Substitutions in a helical minibinder against an NTF2 domain

A tyrosine on one of the target's strands is the most distinctive residue of this site, because it offers a binder both a packing surface and a backbone hydrogen bond. The target is an NTF2 domain-containing protein from a flowering plant (Mesangiospermae), and its partner is a 66-residue minibinder. All structures and binding effects here are inferred by computation, not measured.

Target sequence: MASAAAATQVGTYFLRNYYNLLQQNPDVVHQFYSEASTMVRVDDLNGTNTTANSMMDIHSLIMSLNFTQIEIKTANFANSWGDGVLVMVSGLVQTKEYNNQRKFIQMFFLAPQEKGYFVLNDYFHFVDQEQVQPAQVRAQEAFETNMASNTVQTSKIYHPK

Starting binder: PDVSKMSVDEMEAYLKEAIASGLSVEEVREVYEAVDAELEKRSGDPEARLALQLVDILYRGWLAKQ

Computed backbone of the complex, before any changes:
């Protein structure tokens, strides 16, 4: 069975090559996937949630990303079901469409195949700062408690009082 | 160059260099086939098995543009 060191070895090799190709030669990146794969991209700021369920759709979605720079901040690996490897990434990405870097998280499930691994699941989510602080204090007070007014009884969104 | 004396990382670099060097399709194919065959011999090693997939992706991606 795969050890913790083996998951780290597999995941590190995959991430190094995946993001390098994504920046330099994105038209081949879909070859890390299969027809069984699911790719999900979520951008709450722009109101998009896209799912690709075939290599053709995955290829199209990858080619639409226009990522110009990717910086990995954290990477974590775990052995998972069926000798698969979970890969969790956080980092910063710059696209051609935007002048600034955006924070993202991404999860891959790498499933074993006869020769190597393929990406069975790929979930990418931009992690933008939301307008939660001022409204959340009022909303948490009103919504999470059985108390009445958002003006009178304010608290943070998860805040225990 | 004798690929049997190369590490996995060296074989990857060898193919990448061939692709970047403006060599003919036949010349790059020879490099790819040598690297692929040697990595296949090492396929009990997880690193070599991953490299088989990578070198195939690189070569086929380059070939499609020729």
């Amino acid at each position: 069975m795969a050890s913790a060191a083996a998951a780290t070895q597999v995941g590190t090799y995959f991430l190094r090559n995946y993001y390098n190709l994504l920046q330099q030669n994105p038209d081949v990146v879909h070859q890390f996937y299969s027809e069984a794969s699911t790719m999900v991209r979520v951008d709450d700021l722009n109101g998009t949630n896209t799912t690709a369920n075939s290599m053709m759709d995955i290829h199209s979605l990858i080619m639409s990303l226009n990522f110009t720079q990717i910086e990995i901040k954290t990477a974590n690996f775990a052995n998972s079901w069926g000798d698969g490897v979970l890969v969790m990434v956080s980092g910063l990405v710059q696209t051609k469409e935007y002048n600034n870097q955006r924070k993202f998280i991404q999860m891959f499930f790498l499933a074993p195949q006869e020769k190597g691994y393929f990406v069975l699941n790929d979930y990418f989510h931009f992690v933008d700062q939301e307008q939660v602080q001022p409204a959340q204090v009022r909303a948490q007070e009103a919504f999470e408690t059985n108390m009445a007014s958002n003006t009178v009884q304010t608290s943070k969104i998860y805040h225990p009082k | 160059p004798d690929v049997s004396k190369m590490s996995v990382d060296e074989m990857e670099a060898y193919l990448k260099e061939a692709i970047a060097s403006g060599l003919s399709v036949e010349e790059v194919r020879e490099v790819y086939e040598a690297v692929d065959a040697e990595l296949e011999k090492r396929s009990g090693d997880p690193e070599a098995r991953l490299a088989l997939q990578l070198v195939d992706i690189l070569y086929r991606g380059w070939l499609a543009k020729q």

That tyrosine is Tyr117, and the binder approaches it with helix 3. Binder Gln53 hydrogen-bonds to its backbone, while binder Leu50 lies against it. Target helices supply the neighbouring surface, and a target loop carrying Lys115 borders the site. Each variant is made from the current lead, initially the starting design.

1. Binder Gln53 goes to Asn and Ile57 to Leu. Gln53 holds the backbone of target Tyr117, and Ile57 rests on target Val28, Gln31 and Phe32. With the current lead as the baseline, the pair lowers predicted affinity. The variant cannot be placed reliably. Asn may be too short for the hydrogen bond, or Leu may branch in an awkward place, but the effects cannot be separated.

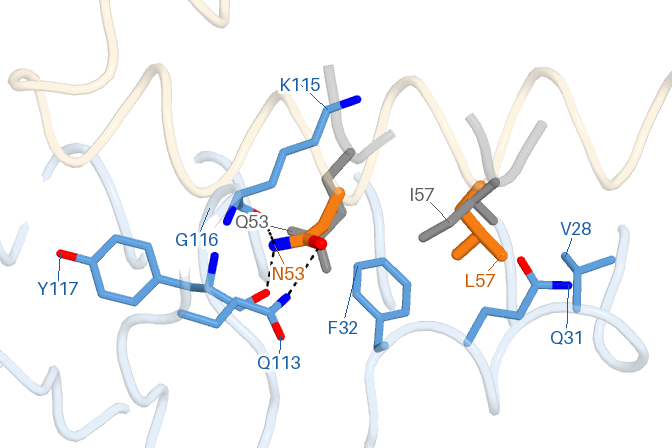
Ile57 to Leu and Gln53 to Asn near target Val28, Gln31, Phe32 and Tyr117, with old side chains gray, new ones orange and target residues blue. The close-ups each come from a single predicted structure, whose polar contacts are dashed; only those that persist from model to model count as bonds in the text.

2. Binder Arg49, which grazes target residues Glu114 to Tyr117, goes to Gln, and Leu54, lying on target Tyr13 and Asn17, goes to Tyr. The pair appears to have essentially no effect on modelled binding, so the lead stays. Gln49 remains peripheral, while Tyr54 keeps Asn17 and exchanges Tyr13 for target Leu21, plausibly an even trade.

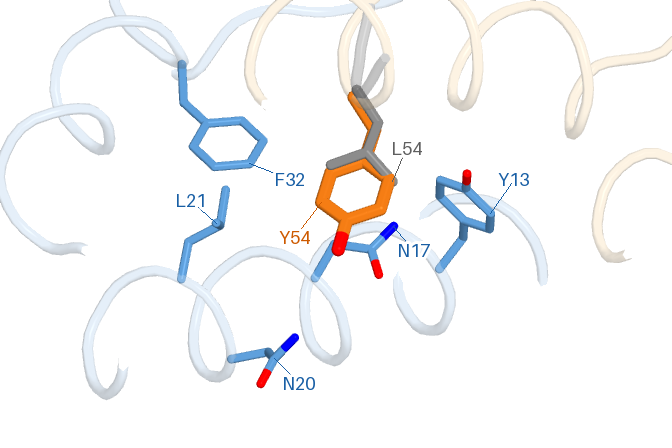
Leu54 to Tyr, with target Tyr13, Asn17 and Leu21.

3. Binder Glu12 goes to Leu and Ile57 to Val. Glu12, in helix 1, leans on target Tyr13 and hydrogen-bonds to it; Ile57 covers the patch around target Phe32. The computed effect on binding is strongly negative, and no dependable pose emerges. Leu cannot make the side-chain hydrogen bond and Val offers less nonpolar surface, so either could be responsible.

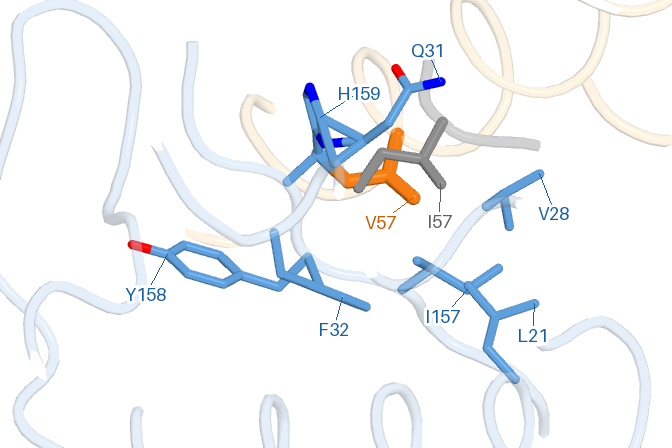
Ile57 to Val, with target Leu21, Val28, Gln31 and Phe32.

4. Binder Pro46 goes to Lys, Glu47 to Pro and Ile57 to Tyr. Pro46 has no lasting contact, Glu47 brushes target Gln9, and Ile57 sits on the Phe32 patch. Against the target, these substitutions make for a much worse predicted binder, with no settled placement. Tyr may be too bulky for the patch, or moving the proline may disturb the start of helix 3.

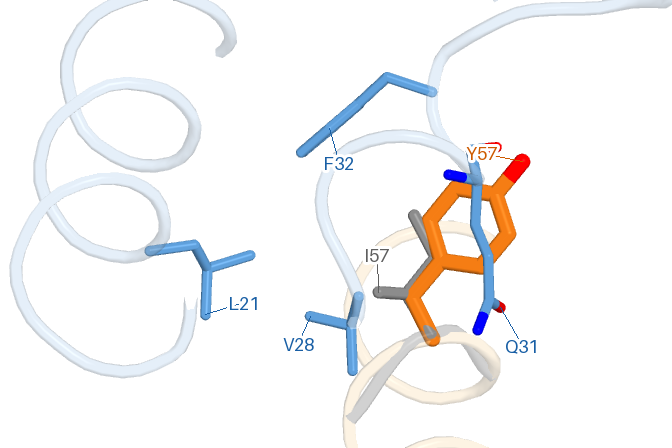
Ile57 to Tyr, overlaid on the earlier design's pose beside target Val28, Gln31 and Phe32.

5. Binder Ile57 goes to Gln, and Lys65, which hydrogen-bonds to target Asn25, goes to Tyr. Relative to the current lead, expected affinity falls sharply, and the bound arrangement is uncertain. An amide probably suits target Val28 and Phe32 less well than the isoleucine that lay there. Every variant replacing Ile57 so far has lost ground, though none changes it alone.

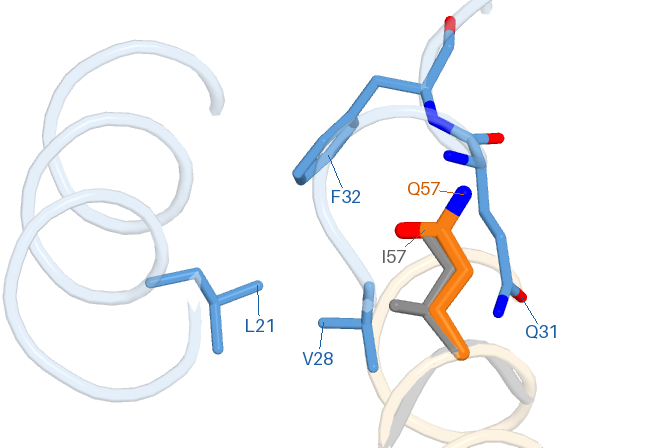
Ile57 to Gln, superposed on the earlier design's pose near target Val28, Gln31 and Phe32.

6. Binder Arg49 goes to Tyr and Leu50 to Met. Arg49 only skims the target loop, whereas Leu50 sits against target Val10, Tyr13 and Tyr117. The pair appears to improve modelled binding, and this variant becomes the current lead. Tyr49 lies against target Met1, Gly116 and Tyr117 and hydrogen-bonds to the backbone of Gln113 and Gly116. Met50 keeps the leucine's partners and also reaches target Phe14. Elsewhere, binder Pro46 meets target Gln9, and binder Glu40 loses its salt bridge to target Lys115. Both substitutions may contribute, the ring by gripping the loop and the flexible methionine by reaching further among the aromatics.

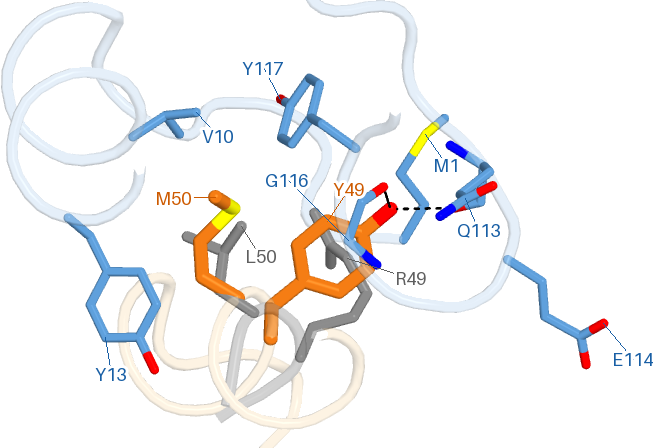
Arg49 to Tyr and Leu50 to Met, with target Met1, Val10, Tyr13, Gln113, Gly116 and Tyr117.

7. Binder Leu58, in only glancing contact with target Leu21, goes to Ala. The predicted effect on binding is strongly negative. Ala58 has no persistent target contact, and binder Pro46 comes off target Gln9. Such small contact changes hardly explain the loss; perhaps the leucine supports the binder's own fold.

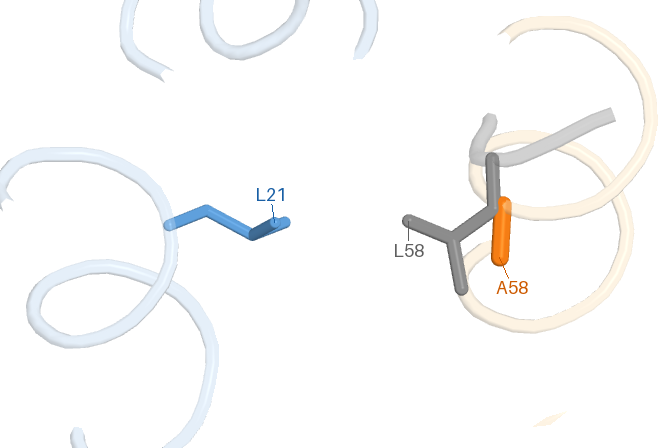
Leu58 to Ala, beside target Leu21.

8. Binder Met50, nestled among target Val10, Tyr13, Phe14 and Tyr117, goes to Val. This makes for a worse binder in the prediction. Val50 keeps the other partners but misses Phe14, while binder Pro46 picks up target Ala6. Leu also fell short of Phe14, which suggests that reach matters, although valine's poorer fit to a helix could contribute.

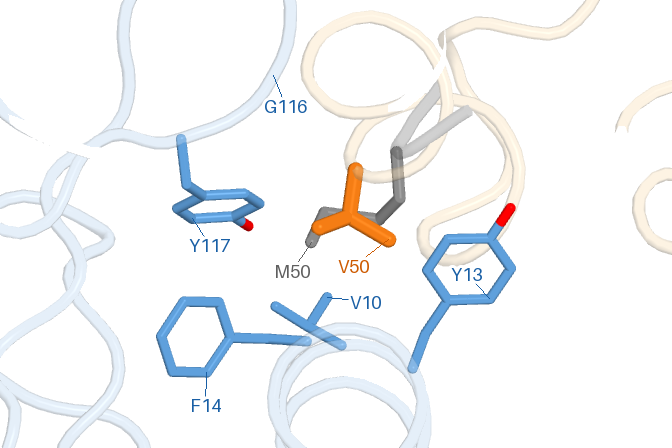
Met50 to Val, with target Val10, Tyr13, Phe14 and Tyr117.

9. Binder Leu54 goes to Phe, Ile57 to Leu and Arg60 to Asn. In the lead, Leu54 touches target Asn17, Ile57 covers its usual patch, and Arg60 just reaches target Gln31. Compared with that baseline, computed affinity drops. Yet Phe54 spreads over target Tyr13, Asn17, Leu21 and Phe32, Leu57 and Asn60 keep their predecessors' partners, and binder Glu40 and Asp56 gain salt bridges to target Lys115. The contacts do not explain the result: a busier interface need not be a better one.

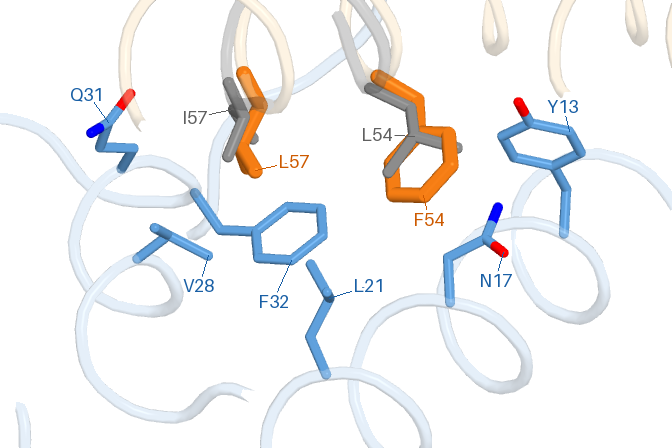
Ile57 to Leu and Leu54 to Phe, with target Tyr13, Asn17, Leu21, Val28, Gln31 and Phe32.

10. Binder Asp36, which forms a salt bridge from helix 2 to target Lys115, goes to Glu. The substitution appears to impair predicted binding. The bridge survives, so the contacts give no clear cause. The longer side chain may pay more in flexibility to hold the same charge pair.

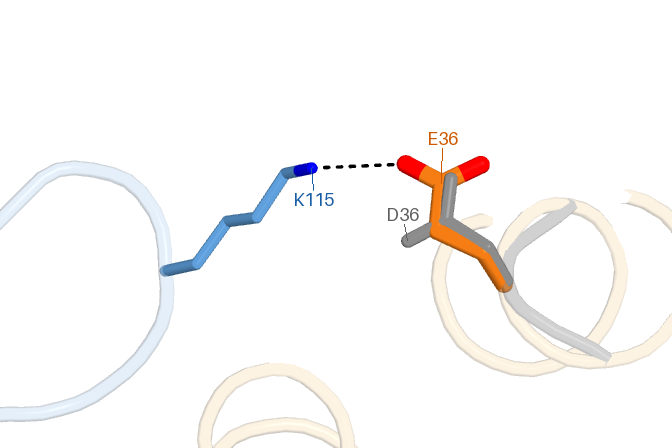
Asp36 to Glu, beside target Lys115.

11. Binder Glu47 goes to Trp and Ala51 to His. Glu47 now rests against target Tyr13, which Ala51 scarcely reaches. The effect on modelled binding is negative, and large. Both new rings contact Tyr13, His51 hydrogen-bonds to it, and binder Glu40 regains its bridge to target Lys115. However, binder Met50 loses target Phe14 and Tyr117, and binder Pro46 loses target Gln9. Added bulk around Tyr13 may lever the methionine out of its seat.

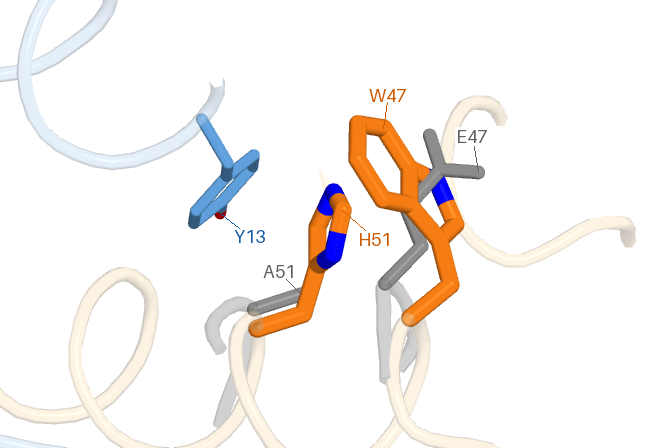
Glu47 to Trp and Ala51 to His, around target Tyr13.

12. Binder Glu12 goes to Arg and Tyr49 to Trp. Glu12 hydrogen-bonds to target Tyr13, and Tyr49 to the backbone of target Gln113 and Gly116. Taking the current lead as the baseline, the pair greatly lowers predicted affinity. Arg12 merely brushes target Tyr13 and Asn17. Trp49 preserves the ring packing but bonds to the backbone of target Glu114 instead. The original hydrogen bonds probably matter, at either position or both.

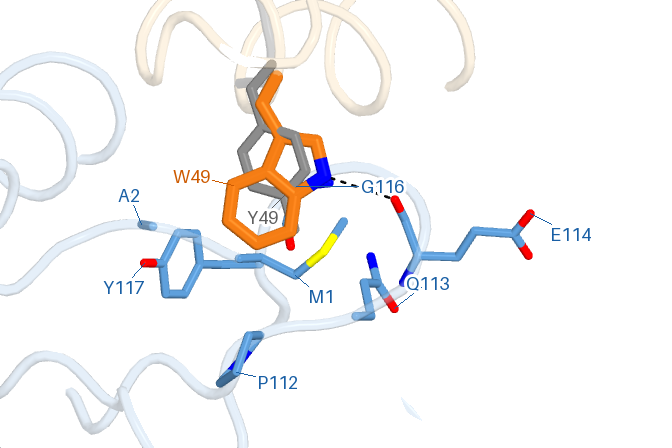
Tyr49 to Trp, with target Met1, Gln113, Glu114, Gly116 and Tyr117.

13. Binder Leu15, a helix 1 residue with no sustained target contact, goes to Phe. The substitution appears to improve computed binding greatly, and it is carried forward in the current lead. Phe15 also stays clear of the target, and the only gain noted is binder Arg60 settling against target Gln31. That seems too little to account for the change. The larger ring may fill space between the binder's helices and steady the binding face.

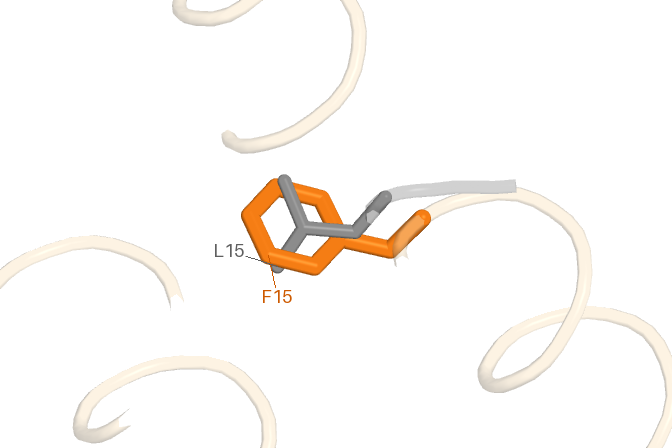
Leu15 to Phe, with no target residue near enough to draw.

14. Binder Pro46 goes to Asn, Leu52 to Ala and Asp56 to Gln. Pro46 lies on target Gln9 and Leu52 on target Lys115, while Asp56 has no regular partner. The predicted effect on binding is positive, and all three enter the current lead. Asn46 hydrogen-bonds to Gln9 and touches target Met1, Ala52 still meets Lys115, and Gln56 grazes target Gln31 and Lys115. Binder Gln53 now fits against Lys115 and Gly116, though binder Arg60 gives up a hydrogen bond to Gln31. The new polar contact or a closer approach to the loop could explain the gain, but no substitution is tested alone.

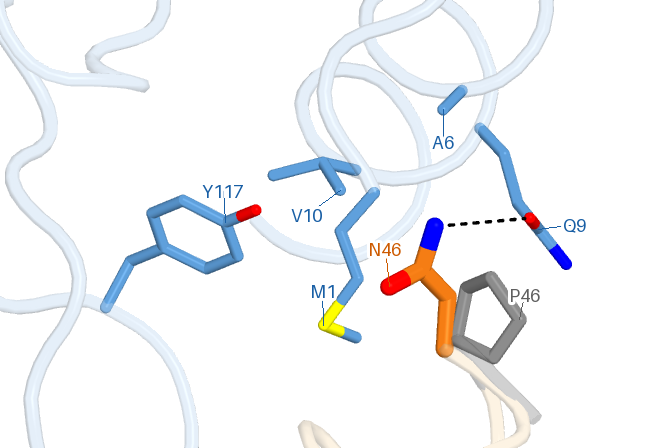
Pro46 to Asn, with target Met1, Ala6, Gln9 and Val10.

15. Binder Met50 goes to Gln and Arg60 to Ile. Met50 occupies the cluster of target Val10, Tyr13, Phe14 and Tyr117, and Arg60 lies along target Gln31. The pair makes for a far worse binder as modelled, with no trustworthy pose. Gln has roughly methionine's length, so the likely trouble is a polar amide in a nonpolar hollow, although losing Arg60 may share the blame.

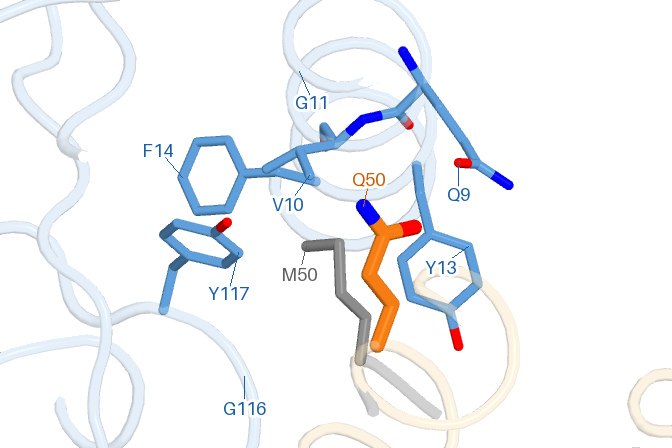
Met50 to Gln, laid onto the earlier design's pose among target Val10, Tyr13, Phe14 and Tyr117.

16. Binder Glu12 and Arg60 both go to Phe. Glu12 touches and hydrogen-bonds to target Tyr13, and Arg60 rests on target Gln31. Set against the current lead, expected affinity is much lower. Neither ring finds a stable target contact, and binder Glu40 comes close to the like charge of target Glu114. These positions seem to suit long polar side chains, though their separate contributions are unresolved.

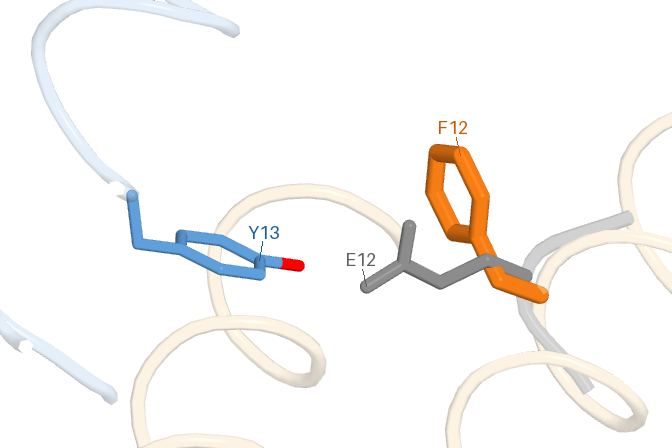
Glu12 to Phe, beside target Tyr13.

The best design is variant 14, which carries Leu15 to Phe, Pro46 to Asn, Arg49 to Tyr, Leu50 to Met, Leu52 to Ala and Asp56 to Gln. It is predicted to bind far better than the start, and its interface is modelled with confidence.

Final binder: PDVSKMSVDEMEAYFKEAIASGLSVEEVREVYEAVDAELEKRSGDNEAYMAAQLVQILYRGWLAKQ

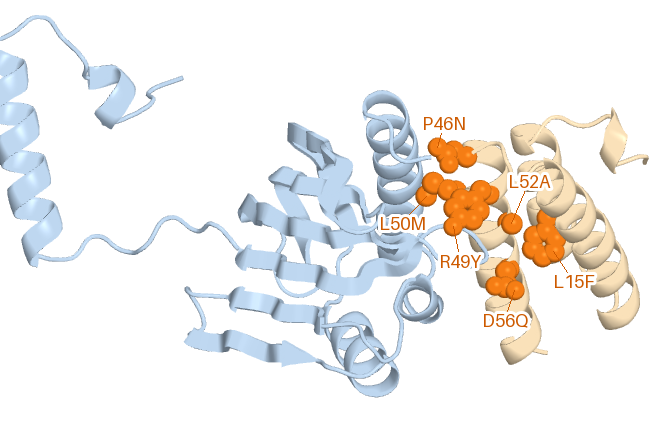
The whole final complex, with the target pale blue, the binder pale orange and side chains that differ from the start as orange spheres.

For this target, the predictions favor an interface carried by binder helix 3. Position 50 suits a long, flexible, nonpolar side chain, with Met reaching target Phe14. Position 49 suits Tyr, which combines ring packing with hydrogen bonds to the target's loop backbone. Binder Gln53 on the backbone of target Tyr117 and binder Ile57 on target Val28, Gln31 and Phe32 look worth keeping, although neither is changed in isolation. Binder Asn46, Ala52 and Gln56 are favored as a group.

Around that core, the predictions favor binder Glu12 for target Tyr13, Asp over Glu at position 36 for target Lys115, and binder Arg60 beside target Gln31. Binder Phe15 and Leu58 matter greatly to computed binding despite little or no target contact, probably by supporting the fold. The changes to avoid are shortening binder residues 50 or 58 and, on the less certain evidence of combined substitutions, putting polar groups at 50 or 57, replacing Glu12, or crowding target Tyr13 with rings at 47 and 51.